# Antibody Fv variants against an Actinomycetes anti-sigma-factor antagonist

The target, an anti-sigma-factor antagonist from Actinomycetes: MNSTPSPREPRPRALPDCALLTLPPEIDLGNADDLLAMVVRTLAVEAEYPQVVVLDLTATDFMDSQGVRFVSTLRTRLPATTELRLATAPHGLVARVLRLSGLRRDVPVYDDLLEAVAGRSYVVG

The starting Fv, with heavy (HC) and light (LC) chains each numbered sequentially: VH: EVQLVESGGGLVQPDGSLRLSCAVSGYSITLDWGWNWIRQTPGKGLEWVASVNSQGSTSYNPSVKGRITISRDGSKNTFYLQMNSLRAEDTAVYYCAKSTDVGRLTWFDVWGQGTLVTVSS VL: DIQLTQSPSSLSASVGDRVTITCRASKSLRVGKHQSLNWYQQKPGRAPKLLIYAADYLQSGVPSRFSGSGSGTDFTLTISSLQPEDFATYYCQQGYSTPWTFGQGTKVEIK

Co-folded model of the target and the binder:
């Protein structure tokens, strides 16, 4: 069974096709499900998914296993053409939780928000 | 792919009013970015006018404060520029633009095609 | 308000030339390890198009012949080998503080 191919391959564009979502100071059992629902609802309003979704956790001070589940579930919900990236404060609890959970194997984590948005693509002068 | 389309430009008399609209597609204006109006004249070049963020917070260039209001309607994925007490110096091409804001690092990554506002003498 | 002064105001160049445009800010645009200075290209009758953000980050889809450099108050846009489609006006813009401001532009014309 053959599916109809896309009309054309997406090409690199000058436009940043990126959604940035700022997350609350704490992510735990009390808010993780509501946060996921809000994020999914926000993204589902769009006819096209962005190429990149950046979760800004740089102001997030606490995250437990429910926060890790939120990230992993969101990654699964996003289409294969959408990359999920995380930005954390360096050396904080959230960075440690993400490292210990093994989530970094599947989701890139940055310690600088601009680097997460840019995807570490520098213009070398 | 994010697209912005301005409408509502045209000819207006001095001291008149005009409302510009910017329809956004391919991206929800309720996500964490900035939504801006920037105008251009041969004399003043490019001038940022106003912005509204995903939380509804607004900011204005002091040069237009008190006469211009930016607003948004998430249900229509559209944001607006209400211009009152128009003057000859407000004659310009008005662009809507999406900004990416990372702390004190702000750039305008997607622009509309522009709409001309002419304030007649 | 932060003033941006571009130099030169205009220039004429041939295809294949290396072109350098400068932008000077009236105060430092440094934000940590980053610089809050952006570059745009504008062709007649069209909106500006982002080329470079944060001084030296190339926007997706922009040819690699464009590059940015600089820090503090002094910034440079370089086109390493000018192409026919590069004849346009170039603007710098500071994103450090409101009101966000633009340079007066540099027109690049074909010789």

All structures and outcomes here are computed rather than measured, and may not reflect real binding.

## HC Gly103 to Lys, LC Gln35 to Asn

Is this variant predicted to bind more strongly than its parent, the starting design? Yes, and it becomes the parent.

HC Gly103, in CDR-H3, has no stable contact. As the pose shifts, lysine forms a salt bridge with target Asp56, hydrogen-bonds to target Thr58 and lies against target Leu113. LC position 35 makes no lasting contact either way, so the lysine is the likelier, though unproven, contributor.

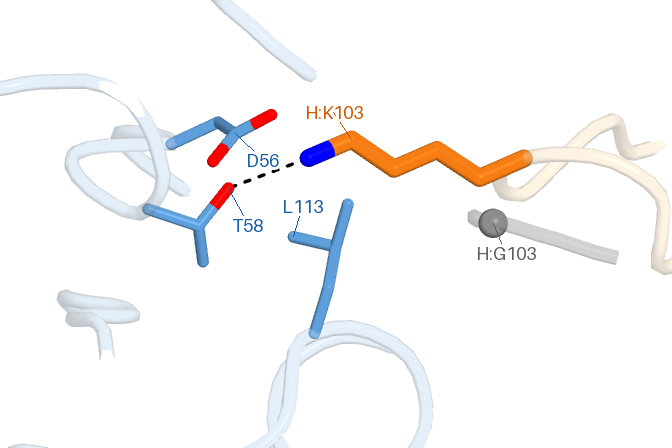
HC Gly103 to Lys near target Asp56, Thr58 and Leu113, with the old residue gray, the new orange and the target blue. Throughout, dashed lines are the polar contacts of just the one model drawn; only those that persist from model to model count as bonds in the text.

## HC Asp32 to Asn, HC Ser57 to Gly

Does this pair raise, lower or preserve predicted binding? It lowers it sharply, and the parent stays.

HC Asp32, in CDR-H1, rests against target Leu20, while HC Ser57, in CDR-H2, has no stable contact. The variant cannot be placed reliably, so contacts do not reveal which mutation is responsible.

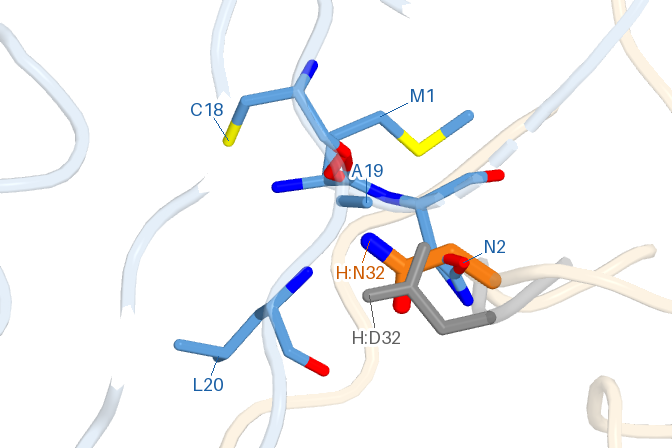
HC Asp32 to Asn, overlaid on the parent's pose, near target Cys18, Ala19 and Leu20.

## LC Tyr53 to His, LC Asp56 to Phe

How would you describe the impact on binding? Negative, the prediction suggests, so neither mutation is kept.

The framework residue LC Tyr53 covers target Leu114 and Ala118, a contact the smaller histidine loses. In CDR-L2, LC Asp56 grazes target Arg120, whereas phenylalanine finds no partner. The pose shifts, and LC Tyr57 lets go of target Glu115 and Ala118. Poorer coverage of this helix probably outweighs a new salt bridge from LC Lys33 to target Glu115.

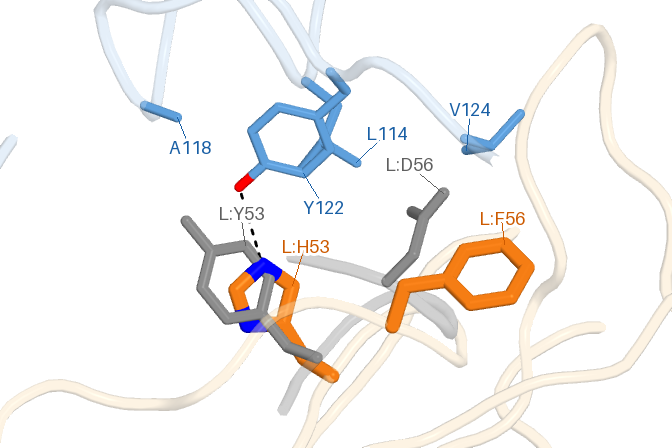
LC Tyr53 to His and LC Asp56 to Phe near target Leu114, Ala118 and Tyr122.

## HC Asp32 to Pro, LC Ala54 to Tyr

Is this pair bad news for binding? Yes, predicted binding suffers badly, and the parent stands.

In the parent, HC Asp32 meets target Leu20 and LC Ala54 just reaches target Leu114. No dependable pose emerges for the variant. Proline could distort CDR-H1 beside the target's strand, or tyrosine could crowd the helix.

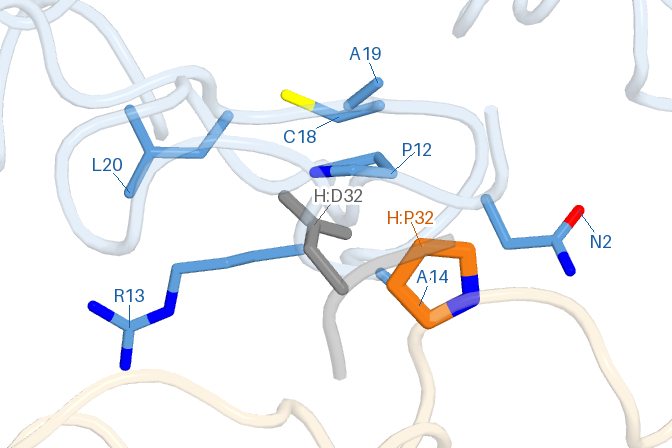
HC Asp32 to Pro near target Cys18, Ala19 and Leu20.

## HC Leu31 to Arg, HC Leu105 to Ile

Does this variant lose affinity? No, it is predicted to gain affinity and becomes the parent.

HC Leu31 only brushes target Ala19 and Leu43. In a shifted pose, arginine hydrogen-bonds to the backbone of target Thr42, Leu43 and Glu48 and leans on target Pro50. Its long reach and multiple donors plausibly suit the carbonyls where a helix ends. HC Ile105 touches target Leu114 less than leucine does.

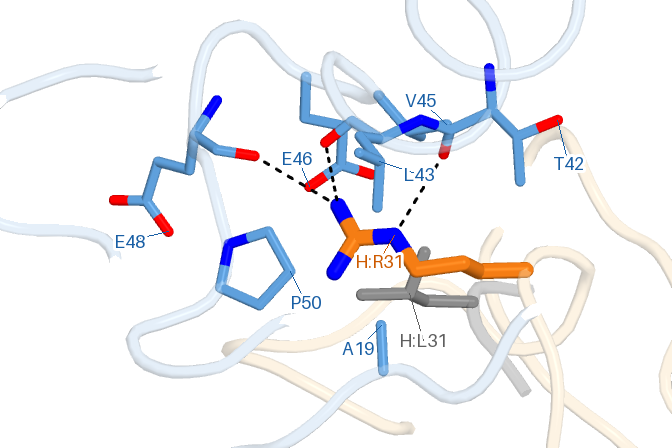
HC Leu31 to Arg near target Thr42, Leu43, Glu48 and Pro50.

## HC Ile105 to Leu, LC Asp56 to Ser

Is this variant a stronger binder than the parent? No, it is predicted to be about equivalent, and the parent is retained.

HC Leu105 regains its packing with target Leu114, but HC Val102 loses its own. HC Arg31 and Lys103 also give up hydrogen bonds to target Thr42 and Thr58, respectively. LC Ser56 skims target Arg120 as aspartate does. Gains and losses may simply cancel.

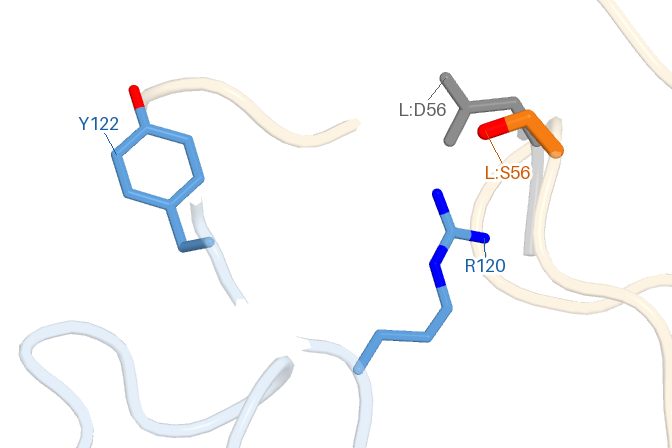
LC Asp56 to Ser near target Arg120 and Tyr122.

## HC Tyr27 to Met, HC Lys103 to Tyr

Do these mutations raise, lower or preserve modelled binding? They lower it greatly and are discarded.

HC Tyr27 lies against target Asp17 and hydrogen-bonds to the backbone of target Cys18; methionine makes only glancing contacts. HC Tyr103 trades lysine's bond to target Thr58 for one to the backbone of target Leu113. The pose moves, and HC Arg31 loses backbone bonds to target Leu43 and Glu48. New salt bridges elsewhere apparently cannot replace the CDR-H1 anchors.

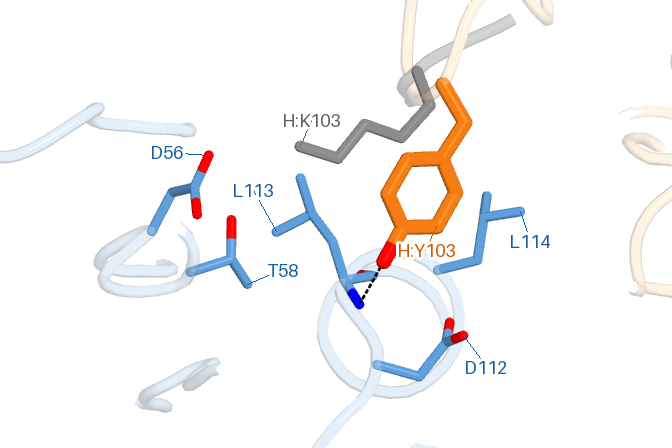
HC Lys103 to Tyr near target Thr58, Leu113 and Leu114.

## HC Gly26 to Arg, HC Asp101 to Glu

What is the likely impact on binding? The prediction is negative, leaving the parent in place.

HC position 26 swaps a faint contact with target Asp17 for one with target Glu48, and HC position 101 stays marginal to target Leu20. LC Lys33 even gains a salt bridge with target Asp112. The contacts do not explain the decline.

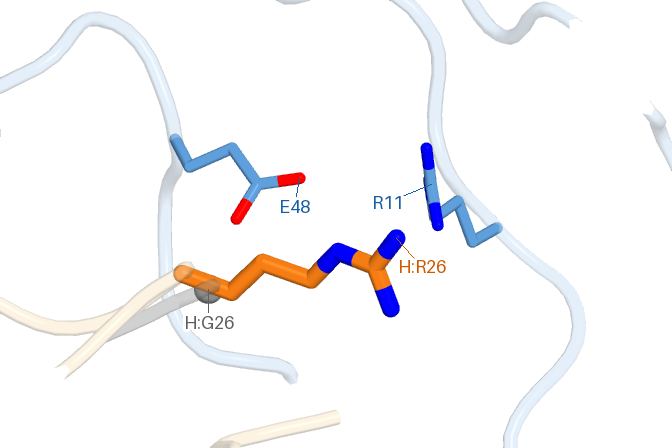
HC Gly26 to Arg near target Arg11 and Glu48.

## HC Lys103 to Asn, LC Tyr53 to Val

Do these mutations spell trouble for binding? Yes, predicted binding falls steeply, and both are dropped.

The shorter HC Asn103 still meets target Leu113 but loses the bond to target Thr58. LC Val53 leaves target Leu114 for Leu15 as the pose shifts, and HC Arg31 releases target Thr42 and Leu43. Shortening both side chains may let the Fv slide out of register.

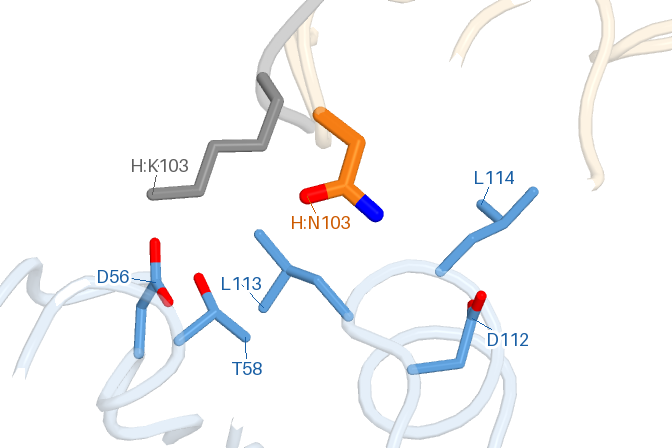
HC Lys103 to Asn near target Asp56, Thr58 and Leu113.

## HC Tyr27 to Arg, HC Trp107 to Phe

Does this variant lose affinity for the target? Yes, computed affinity drops, so the parent remains.

HC Arg27 forms salt bridges with target Asp17 and Glu48, and bonds to the backbone of target Tyr49 instead of Cys18. HC Phe107 sits on target Leu15, whereas tryptophan covers Leu114. In the shifted pose, HC Arg31 again loses target Thr42 and Leu43. Extra charge pairs seem a poor trade for the original fit.

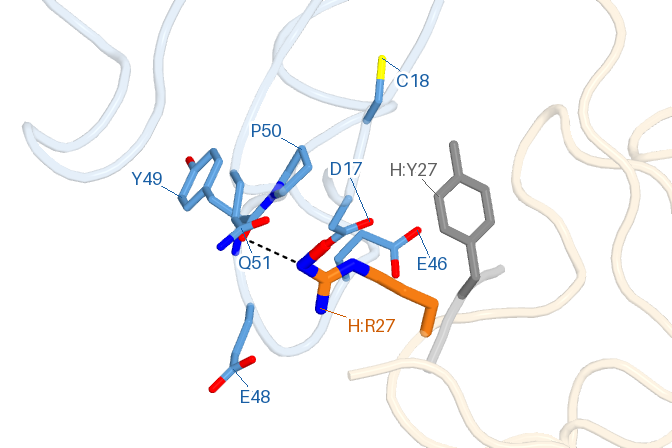
HC Tyr27 to Arg near target Asp17, Cys18, Glu48 and Tyr49.

## HC Arg31 to Phe, LC His34 to Thr

Is this variant expected to outbind the parent? No, it is predicted to be far weaker and is set aside.

Phenylalanine cannot supply the side-chain hydrogen bonds of HC Arg31. In CDR-L1, LC His34 hydrogen-bonds to target Asp112 and packs against target Leu114, which threonine may be too short to do. No reliable pose remains, perhaps because both ends of the interface are disturbed.

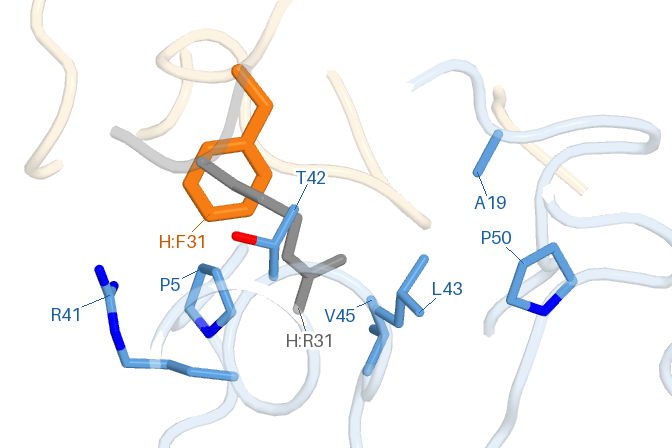
HC Arg31 to Phe near target Thr42, Leu43 and Pro50.

## HC Arg31 to Pro, LC Ala54 to Tyr

Is predicted binding raised, lowered or preserved? It is lowered severely, and the parent is unchanged.

Proline has no donors for the target backbone that HC Arg31 holds. LC Tyr54 adds bulk where alanine only skirts target Leu114. Both variants carrying this tyrosine lack a trustworthy pose, but each also puts proline in CDR-H1, so the cause stays open.

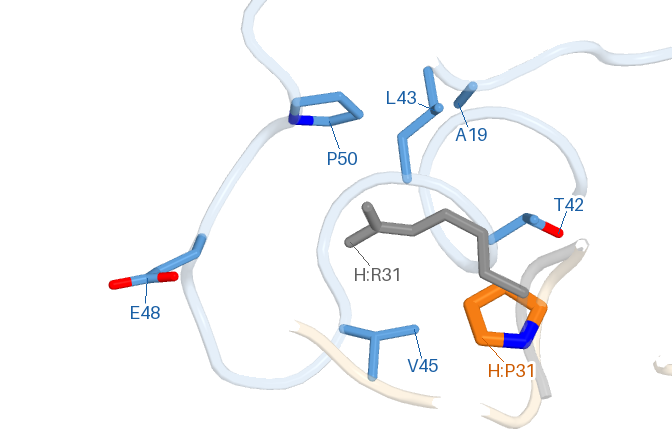
HC Arg31 to Pro, overlaid on the parent's pose, near target Thr42, Leu43 and Glu48.

## HC Lys103 to Arg, LC Asp56 to Phe

How would you rate the effect on binding? Negative, going by the prediction, and neither is carried forward.

HC Arg103 keeps lysine's contacts with target Thr58 and Leu113 and adds a salt bridge with target Asp56. LC Phe56 again forfeits the light touch on target Arg120. That small loss hardly accounts for the result.

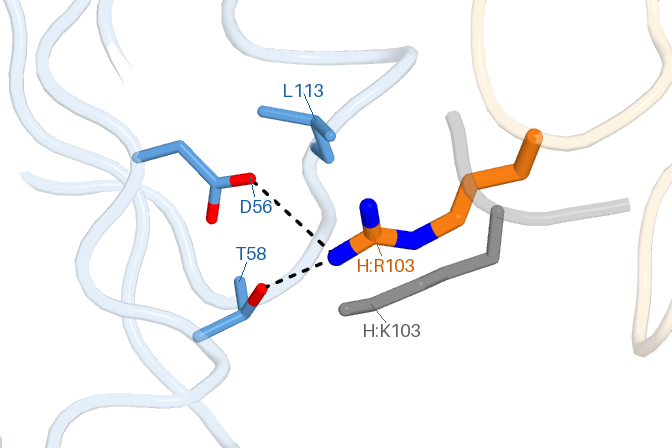
HC Lys103 to Arg near target Asp56, Thr58 and Leu113.

## HC Asp32 to Asn, HC Asp101 to Asn

Is this bad news for binding? No, predicted binding rises, and this variant becomes the parent.

Like aspartate, HC Asn32 rests on target Ala19 and hydrogen-bonds to the backbone of target Leu20. HC Asn101 remains peripheral, and HC Lys103 loses its bond to target Thr58. Contacts do not explain the gain, though shedding two negative charges may suit a site with several acidic residues. The earlier setback with HC Asn32 may therefore reflect its partner mutation or its different parent.

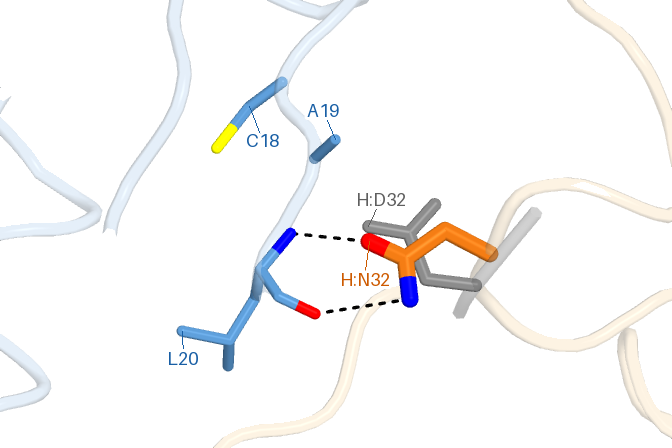
HC Asp32 to Asn near target Cys18, Ala19 and Leu20.

## HC Lys103 to Arg, LC His34 to Tyr

Is affinity lost in this variant? Yes, modelled affinity declines, and the parent is kept.

HC Lys103 now only grazes target Asp56, Thr58 and Leu113, while arginine engages all three. LC Tyr34 reproduces histidine's contacts with target Asp112 and Leu114, but LC Lys33 stops packing against target Asp112. Richer contacts at HC position 103 again bring no overall gain, for unclear reasons.

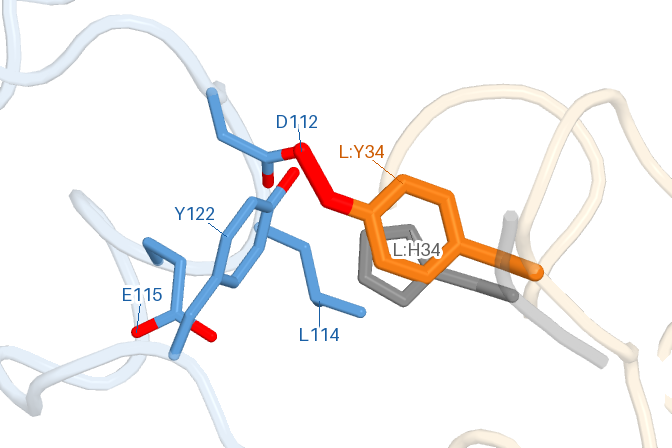
LC His34 to Tyr near target Asp112, Leu114 and Glu115.

## HC Arg31 to Leu, HC Asn32 to Asp

Is this variant a stronger binder than the parent? No, it is predicted to be much weaker and is not kept.

HC Leu31 still touches target Thr42 but makes none of arginine's backbone bonds. HC Asp32 bonds to target Thr22 instead of Leu20. The pose shifts, pulling HC Tyr27 off target Cys18 and HC Val102 off target Val117. Together, the starting residues appear to hold CDR-H1 less securely.

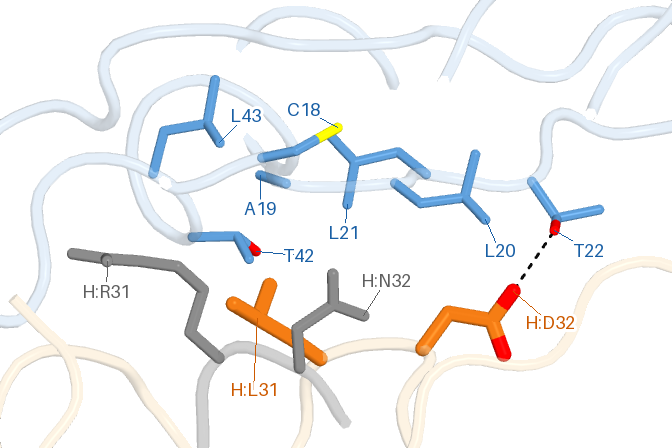
HC Arg31 to Leu and HC Asn32 to Asp near target Leu20, Thr22, Thr42 and Leu43.

## The best design and what the target wants

The best design overall: VH: EVQLVESGGGLVQPDGSLRLSCAVSGYSITRNWGWNWIRQTPGKGLEWVASVNSQGSTSYNPSVKGRITISRDGSKNTFYLQMNSLRAEDTAVYYCAKSTNVKRITWFDVWGQGTLVTVSS VL: DIQLTQSPSSLSASVGDRVTITCRASKSLRVGKHNSLNWYQQKPGRAPKLLIYAADYLQSGVPSRFSGSGSGTDFTLTISSLQPEDFATYYCQQGYSTPWTFGQGTKVEIK

It carries HC Leu31 to Arg, Asp32 to Asn, Asp101 to Asn, Gly103 to Lys and Leu105 to Ile, plus LC Gln35 to Asn. It has a confidently modelled interface and is predicted to bind far better than the start.

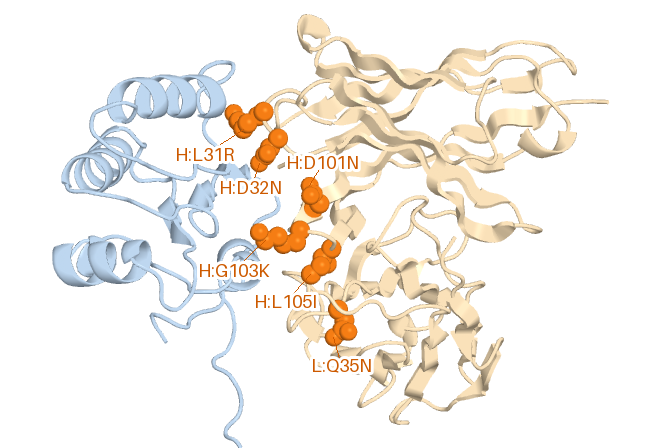
The final complex, with the target pale blue, the binder pale orange and side chains that differ from the start as orange spheres.

The predictions favor a CDR-H1 that grips the target's backbone. HC Arg31 supplies a long hydrogen-bond donor for target Thr42, Leu43 and Glu48. Aromatic HC Tyr27 and Trp33, with neutral, polar HC Asn32, hold the target strand from Cys18 to Leu20.

On the target helix spanning Leu113 to Ala118, they favor hydrophobic and aromatic cover from HC Val102 and Trp107 and LC Tyr53 and Tyr57. Target Asp112 pairs with LC Lys33 and His34. Lysine fares best at HC position 103, despite its faint final contacts.

Because mutations come in pairs, the cautions are tentative. The predictions disfavor proline in CDR-H1, replacing HC Arg31 or Tyr27, shrinking LC Tyr53 or HC Trp107, and bulky aromatics at LC positions 54 and 56. Added salt bridges are no sure gain, especially when the pose moves and backbone bonds are lost.